Q: The target is the endoribonuclease YbeY from Myxococcota.

Target sequence: MRERGRGVGCAAMAVLISVEGLSRPAMRASDVRARGERMLQAMRLGDRELSILLCDDATIHALNRDYRHKDKPTDVLAFAMMEGEQSGHAPGVLGDVVISLDTAARQAREHARSLEAEVTTLLAHGVLHLLGLDHRDRTEERRMTARTDLLRAAAKPRRKGSRDRSGSP

Starting minibinder: MIKVKVSELNSVLLYLFAVKYGLAEENNPEQEIDLEELKKLAEEYGEKRLVKKVKILEKIVKQ

In silico complex, binder last:
Amino acid sequence: MRERGRGVGCAAMAVLISVEGLSRPAMRASDVRARGERMLQAMRLGDRELSILLCDDATIHALNRDYRHKDKPTDVLAFAMMEGEQSGHAPGVLGDVVISLDTAARQAREHARSLEAEVTTLLAHGVLHLLGLDHRDRTEERRMTARTDLLRAAAKPRRKGSRDRSGSP
Amino acid sequence: MIKVKVSELNSVLLYLFAVKYGLAEENNPEQEIDLEELKKLAEEYGEKRLVKKVKILEKIVKQ
Repeated sequence: MRERGRGVGCAAMAVLISVEGLSRPAMRASDVRARGERMLQAMRLGDRELSILLCDDATIHALNRDYRHKDKPTDVLAFAMMEGEQSGHAPGVLGDVVISLDTAARQAREHARSLEAEVTTLLAHGVLHLLGLDHRDRTEERRMTARTDLLRAAAKPRRKGSRDRSGSP
Repeated sequence: MIKVKVSELNSVLLYLFAVKYGLAEENNPEQEIDLEELKKLAEEYGEKRLVKKVKILEKIVKQ
């Protein structure tokens, strides 16, 4: 039985990031992209393409209303290339996650979190939705929460532990 | 000759690309666009990831 068909080469299969409606985003796009890459690697999906759009409220509202015909406030949208139960089996492409940094900033303040923590949580939720892991099963909802926590932890930059190094810079 | 509504593009990046190069109008989810034309344009700009997304969408639409 061969468990492994792919390996380290998946690091070149990238998270694509775009910015719309923000001239000076409060969180760097490169930081969000790196967090997405770490999330995919932690799920052993580093060979999959993920596209992230960071935007303002006006952009995400227009996308939600006019593109998807849903007139509801939202902080994140997820667009799977193969919707439904097959989304986790789509070869090579997971899909797109759209995050409003304006809404994330307000939610971060309301939740007493950093913007970075809030954006990371939203990104994790979007990725899990692309994988179809948020099914209508209460057991899966608890696993969804646990997986979100794991993705959030994996997404943080790993500074070879300031504890592991006595004079960490 | 495969046409889809803008609301049936399953990729925000395909949508934004189509708008940027004039194949799709903003705020018009019922507009139909030609997937072959979108694919050729993505190829012209070297957007290999978008070409892949169009090919996937073509399969979905053909059923």

All structures and binding effects here are computed from modelled interfaces, not measured.

What do the binder swaps Leu13Ile and Pro29Arg do?

A: The variant ranks worse. Originally, Leu13 in helix 1 rests on target Ser51, its backbone hydrogen-bonded to target Asp96, while loop residue Pro29 touches target His69. The variant has no reliable placement, so contacts cannot explain the drop.

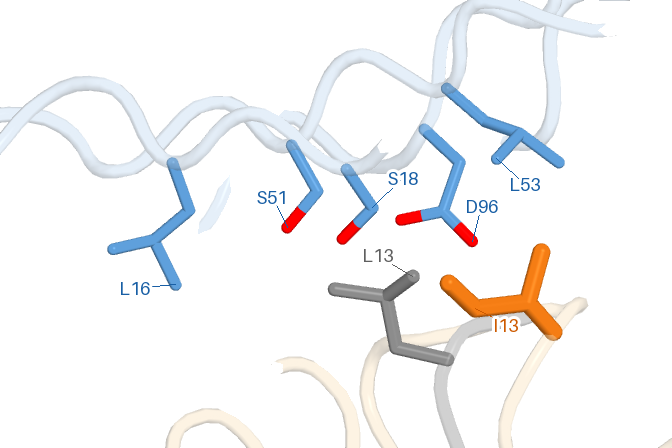
Leu13Ile near target Ser51, Leu53 and Asp96, with the old side chain gray, the new one orange and target residues blue. Throughout, dashed lines are the polar contacts of just the one model drawn; a bond that most other predictions lack is treated as absent in the text.

Q: How about Leu9His, Asn27Phe and Glu30Asp?

A: This ranks lower than the starting design, again without a dependable pose. Of these loop residues, only Leu9 has a firm contact beforehand, with target Tyr67.

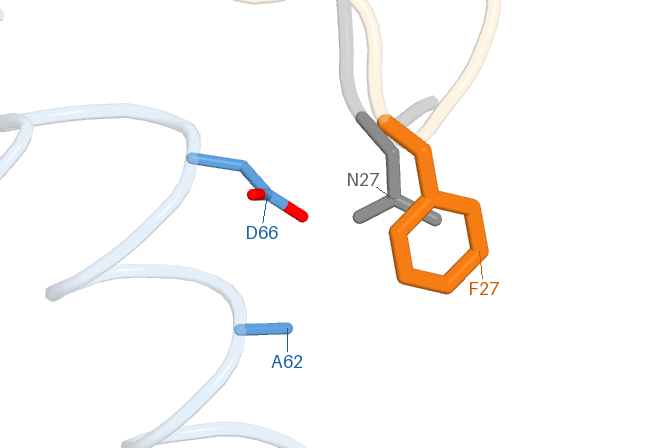
Asn27Phe laid onto the earlier design's pose, near target Ala62 and Asp66.

Q: And Val12Pro with Leu13Phe?

A: The modelled interface improves greatly, making this the best design so far. Pro12 keeps valine's contacts with target Leu63, Phe79, Asp96 and Val98, though it loses Leu53 and, lacking an amide hydrogen, the backbone bond to Asp96. Phe13 spreads across target Ser18, Ser51, Leu53 and Asp96. The pose shifts, and binder Tyr15 gains a hydrogen bond to target Asp66. Proline often suits a helix's start, and a flat ring may cover these strands better, but neither swap is tested alone.

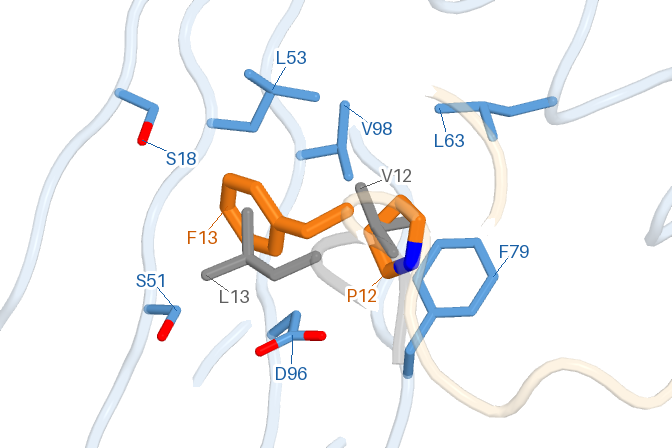
Val12Pro and Leu13Phe among target Ser18, Ser51, Leu53, Leu63, Phe79, Asp96 and Val98.

Q: Building on that, what about Leu9Tyr, Lys52Arg and Ile60His?

A: Computed binding goes down sharply. Tyr9 loses the backbone bond to target Tyr67. In helix 3, Arg52 trades a salt bridge with target Glu49 for one with Glu83, and His60 gives up isoleucine's packing on target Gln86 and His89. Binder Tyr15 also leaves target Asp66.

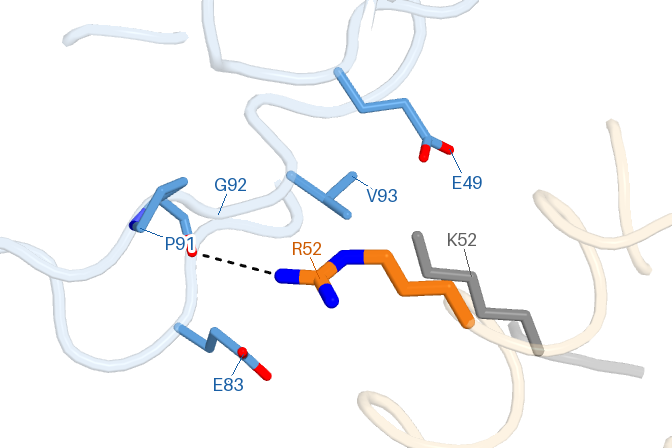
Lys52Arg with target Glu49, Glu83, Pro91 and Val93.

Q: What happens with Phe13Asn and Lys53Met?

A: The variant ranks far worse, and its pose moves. Asn13 hydrogen-bonds to target Ser18 and Asp96 but loses the ring's packing. Met53 touches target Met81 and Val93, yet cannot keep lysine's salt bridge to Asp96. The new contacts apparently do not repay those losses.

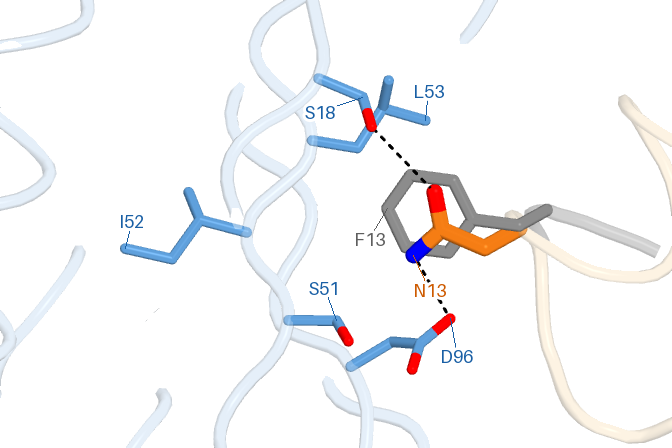
Phe13Asn beside target Ser18, Ser51, Leu53 and Asp96.

Q: How do Ser11Ala, Leu16Phe and Asn28Arg fare?

A: They rank lower. In a shifted pose, binder Phe16 extends from target Thr59 to Glu20, Leu53 and Leu63, while Arg28 finds no steady partner. Ala11 lacks the hydroxyl that lets serine hydrogen-bond to target Asp96, which may outweigh the added packing.

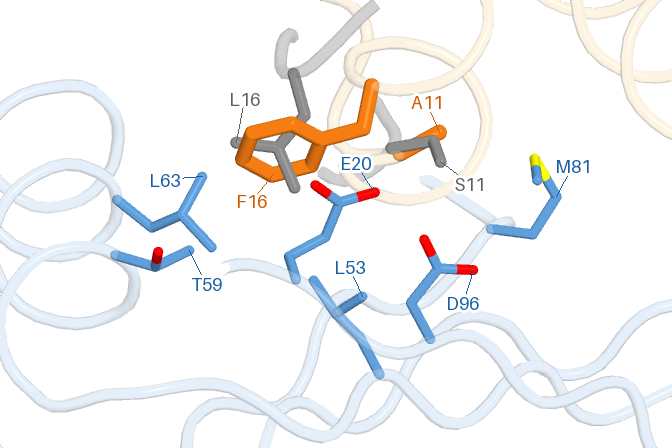
Leu16Phe and Ser11Ala with target Glu20, Leu53, Thr59, Leu63 and Asp96.

Q: What about Val6Gln, Leu9Asp and Asn28Asp?

A: Predicted binding is much worse, and no trustworthy pose emerges. Val6 and Leu9 normally make backbone bonds to target Tyr67, and Asn28 grazes target Asp66. Adding negative charge near that aspartate could be unfavorable.

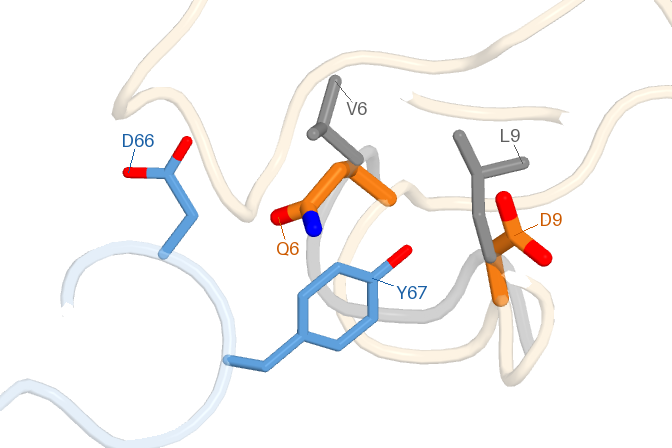
Val6Gln and Leu9Asp near target Asp66 and Tyr67.

Q: And Phe13Met, Asn27Leu and Gln63Lys?

A: The modelled interface deteriorates markedly. Met13 keeps most of the ring's partners but misses target Leu53. Leu27 loses asparagine's hydrogen bonds to target Arg65 and Asp66, and Lys63, at the binder's tip, no longer holds target His89.

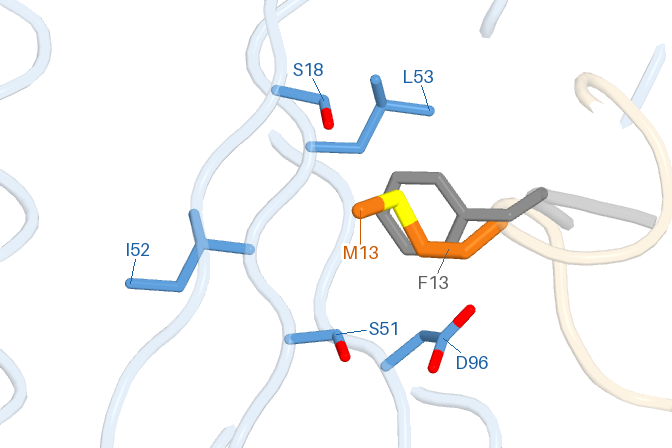
Phe13Met against target Ser18, Ser51, Leu53 and Asp96.

Q: What comes of Leu16Glu, Lys52Arg and Gln63Glu?

A: This variant ranks far lower. Binder Glu16 replaces packing on target Thr59 with a negative charge close to target Glu20, a likely repulsion. Arg52 preserves the salt bridge to target Glu49, while Glu63 lets go of target His89.

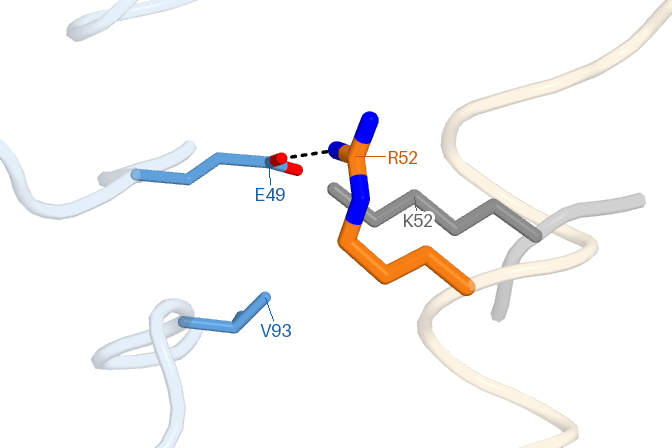
Lys52Arg with target Glu49 and Val93.

Q: How about Leu9Phe, Pro12Phe and Arg49Ser?

A: Computed binding goes down. Phe12 keeps proline's partners and adds target Tyr67 and Leu77, and Phe9 leans on Tyr67 without the former backbone bond. Ser49, in helix 3, hydrogen-bonds to target Glu49 but loses arginine's contacts with target Leu16 and Ser51. Wider contact at position 12 does not ensure a better design.

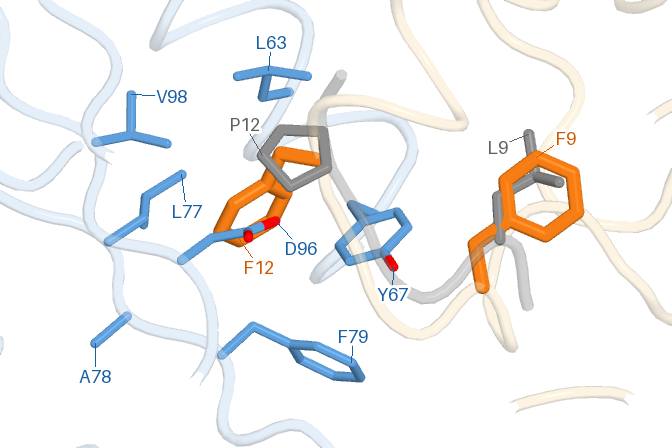
Pro12Phe and Leu9Phe among target Leu63, Tyr67, Leu77, Phe79 and Val98.

Q: What if Phe13Asn comes with Lys52Met?

A: It ranks much worse and has no convincing placement. The swaps remove both the ring covering the target's strands and the charge pairing with target Glu49, so either could matter.

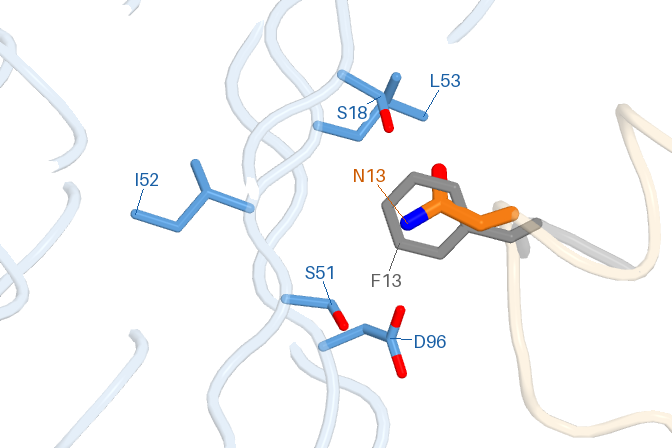
Phe13Asn near target Ser18, Ser51, Leu53 and Asp96.

Q: And Leu9Phe, Glu26Asp and Gln63Leu?

A: Predicted binding falls steeply. Loop residue Asp26 loses glutamate's salt bridge to target Arg65, perhaps because it is shorter. Leu63 cannot supply glutamine's hydrogen bond to target His89, and Phe9 only brushes target Tyr67 and Met81.

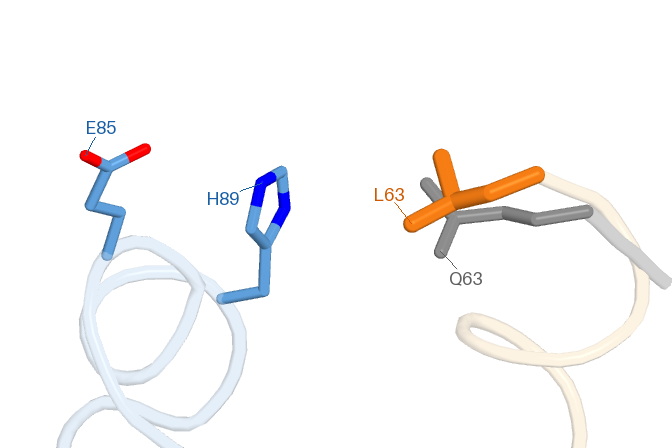
Gln63Leu near target Glu85 and His89.

Q: What does Phe13Met do alongside Glu26Ala?

A: The pair ranks worse. Here Met13 reaches all the ring's partners plus target Leu16, so lost coverage is not the explanation. Ala26 gives up the salt bridge to target Arg65, and binder Tyr15 loses target Asp66, either of which may contribute.

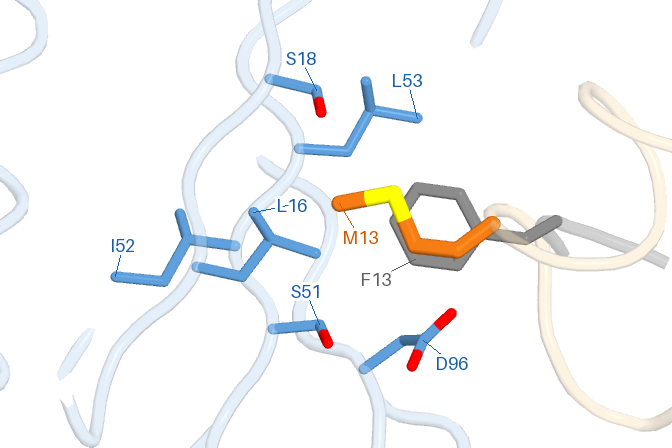
Phe13Met with target Leu16, Ser18, Ser51, Leu53 and Asp96.

Q: How do Ser11Glu, Pro12Glu and Pro29Met turn out?

A: They are predicted to bind far worse, with no reliable pose. In the earlier arrangement, both glutamates would sit by target Asp96, with Glu12 facing the hydrophobic Leu63, Phe79 and Val98. Repulsion and buried charge are plausible costs. The swap at 29 also removes the proline resting on target Asp66.

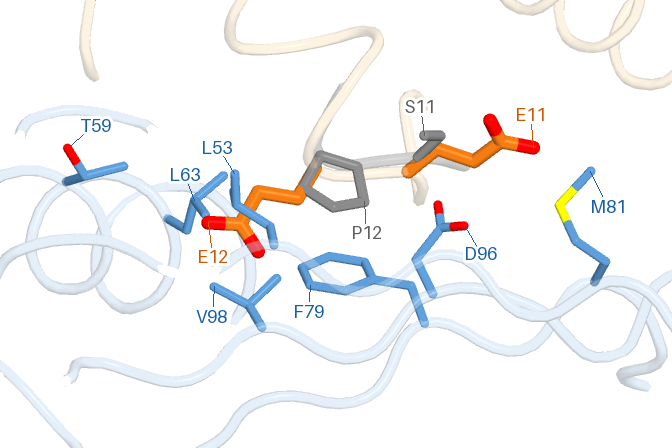
Pro12Glu and Ser11Glu laid onto the earlier design's pose, near target Leu63, Phe79, Asp96 and Val98.

Q: What about Tyr15His, Lys59Ile and Gln63Asn?

A: The modelled interface deteriorates. Tyr15 in helix 1 lies against target Leu63, Asp66 and Tyr67 and hydrogen-bonds to Asp66, whereas the smaller histidine hardly reaches them. Neither Ile59 nor Asn63 keeps contact with target His89.

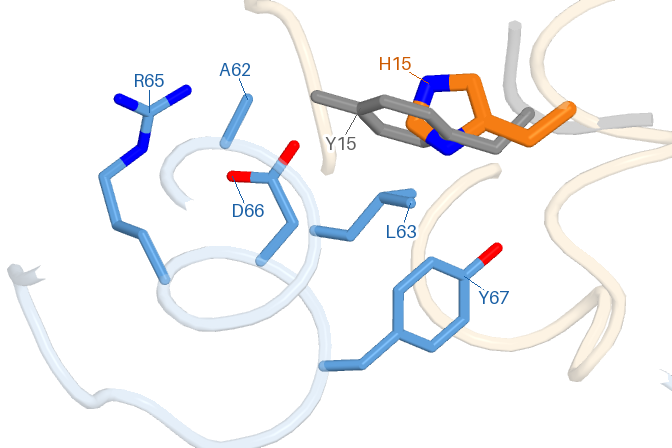
Tyr15His beside target Leu63, Asp66 and Tyr67.

Q: And Leu9Val, Ile60Met and Gln63Thr?

A: That combination ranks lower. Val9 loses the backbone bond to target Tyr67, while Met60 and Thr63 leave the binder's tail without its hold on target Gln86 and His89.

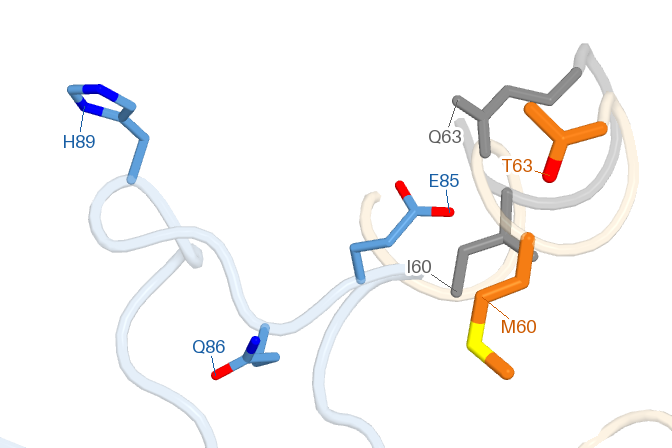
Ile60Met and Gln63Thr near target Glu85, Gln86 and His89.

Q: What happens with Ser7Leu, Leu16Phe and Lys48Glu?

A: Computed binding goes up, and this becomes the best design so far. Loop residue Leu7 packs on target Tyr67, which serine only skims, and binder Phe16 covers target Glu20 and Leu53 as well as Thr59. Position 48 has no steady contact before or after. As the pose shifts, Phe13 gains target Leu16, Ile17 and Ile52, while binder Leu9 and Tyr15 lose their hydrogen bonds to the target. Broader packing plausibly helps, but Leu16Phe also appears in a lower-ranking variant, so it cannot take sole credit.

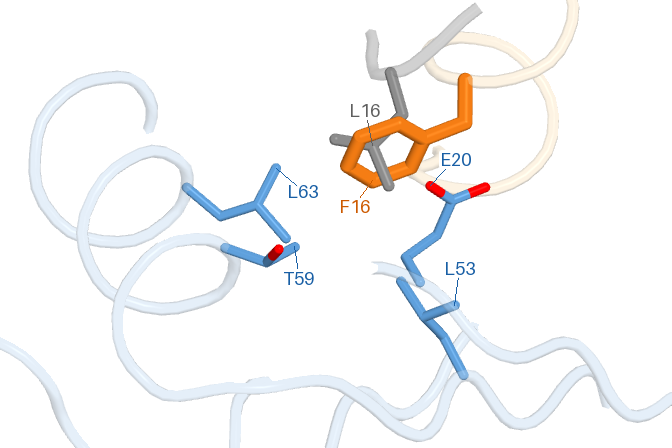
Leu16Phe with target Glu20, Leu53, Thr59 and Leu63.

Q: From there, what do Glu26Lys, Arg49Met and Lys52Arg do?

A: The ranking is essentially unchanged, so these swaps are not kept. Met49 packs on target Ala14, Leu16 and Glu49 but loses arginine's salt bridge to Glu49. Arg52 forms one instead, possibly compensating. Lys26 merely grazes target Glu20.

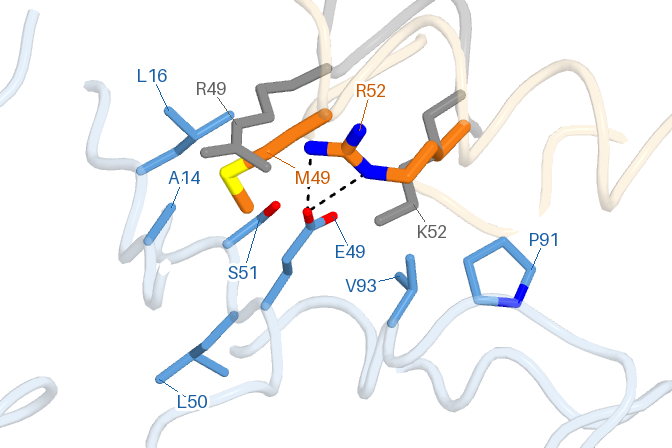
Arg49Met and Lys52Arg with target Ala14, Leu16, Glu49 and Val93.

Q: Which design is best overall?

A: The one carrying Ser7Leu, Val12Pro, Leu13Phe, Leu16Phe and Lys48Glu. It ranks far better than the start, and its interface is confidently predicted.

Final sequence: MIKVKVLELNSPFLYFFAVKYGLAEENNPEQEIDLEELKKLAEEYGEERLVKKVKILEKIVKQ

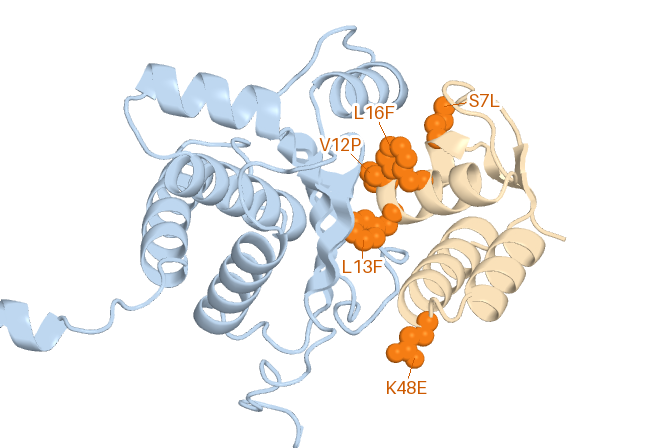
The final complex, with the target pale blue, the binder pale orange and side chains that differ from the start as orange spheres.

Q: What does this target want from a binder?

A: The predictions favor a nonpolar face on helix 1: compact Pro12 against target Leu63, Phe79 and Val98, aromatic Phe13 across the strands around target Ser51 and Leu53, and Phe16 over target Leu53 and Thr59. Nearby, Leu7 supplies hydrophobic contact with target Tyr67.

They also favor polar partners around that patch: binder Ser11 and Lys53 for target Asp96, Asn27 for target Arg65, and a positive side chain at 49 or 52 for target Glu49. Nonpolar Ile56 and Ile60 in helix 3 cover the target loop from Met81 to Glu83.

The predictions argue against acidic residues at binder positions 9, 11, 12 and 16, replacing Phe13 with asparagine or methionine, and removing the partners of target Asp96. Every variant changes several residues, so these preferences remain inferences.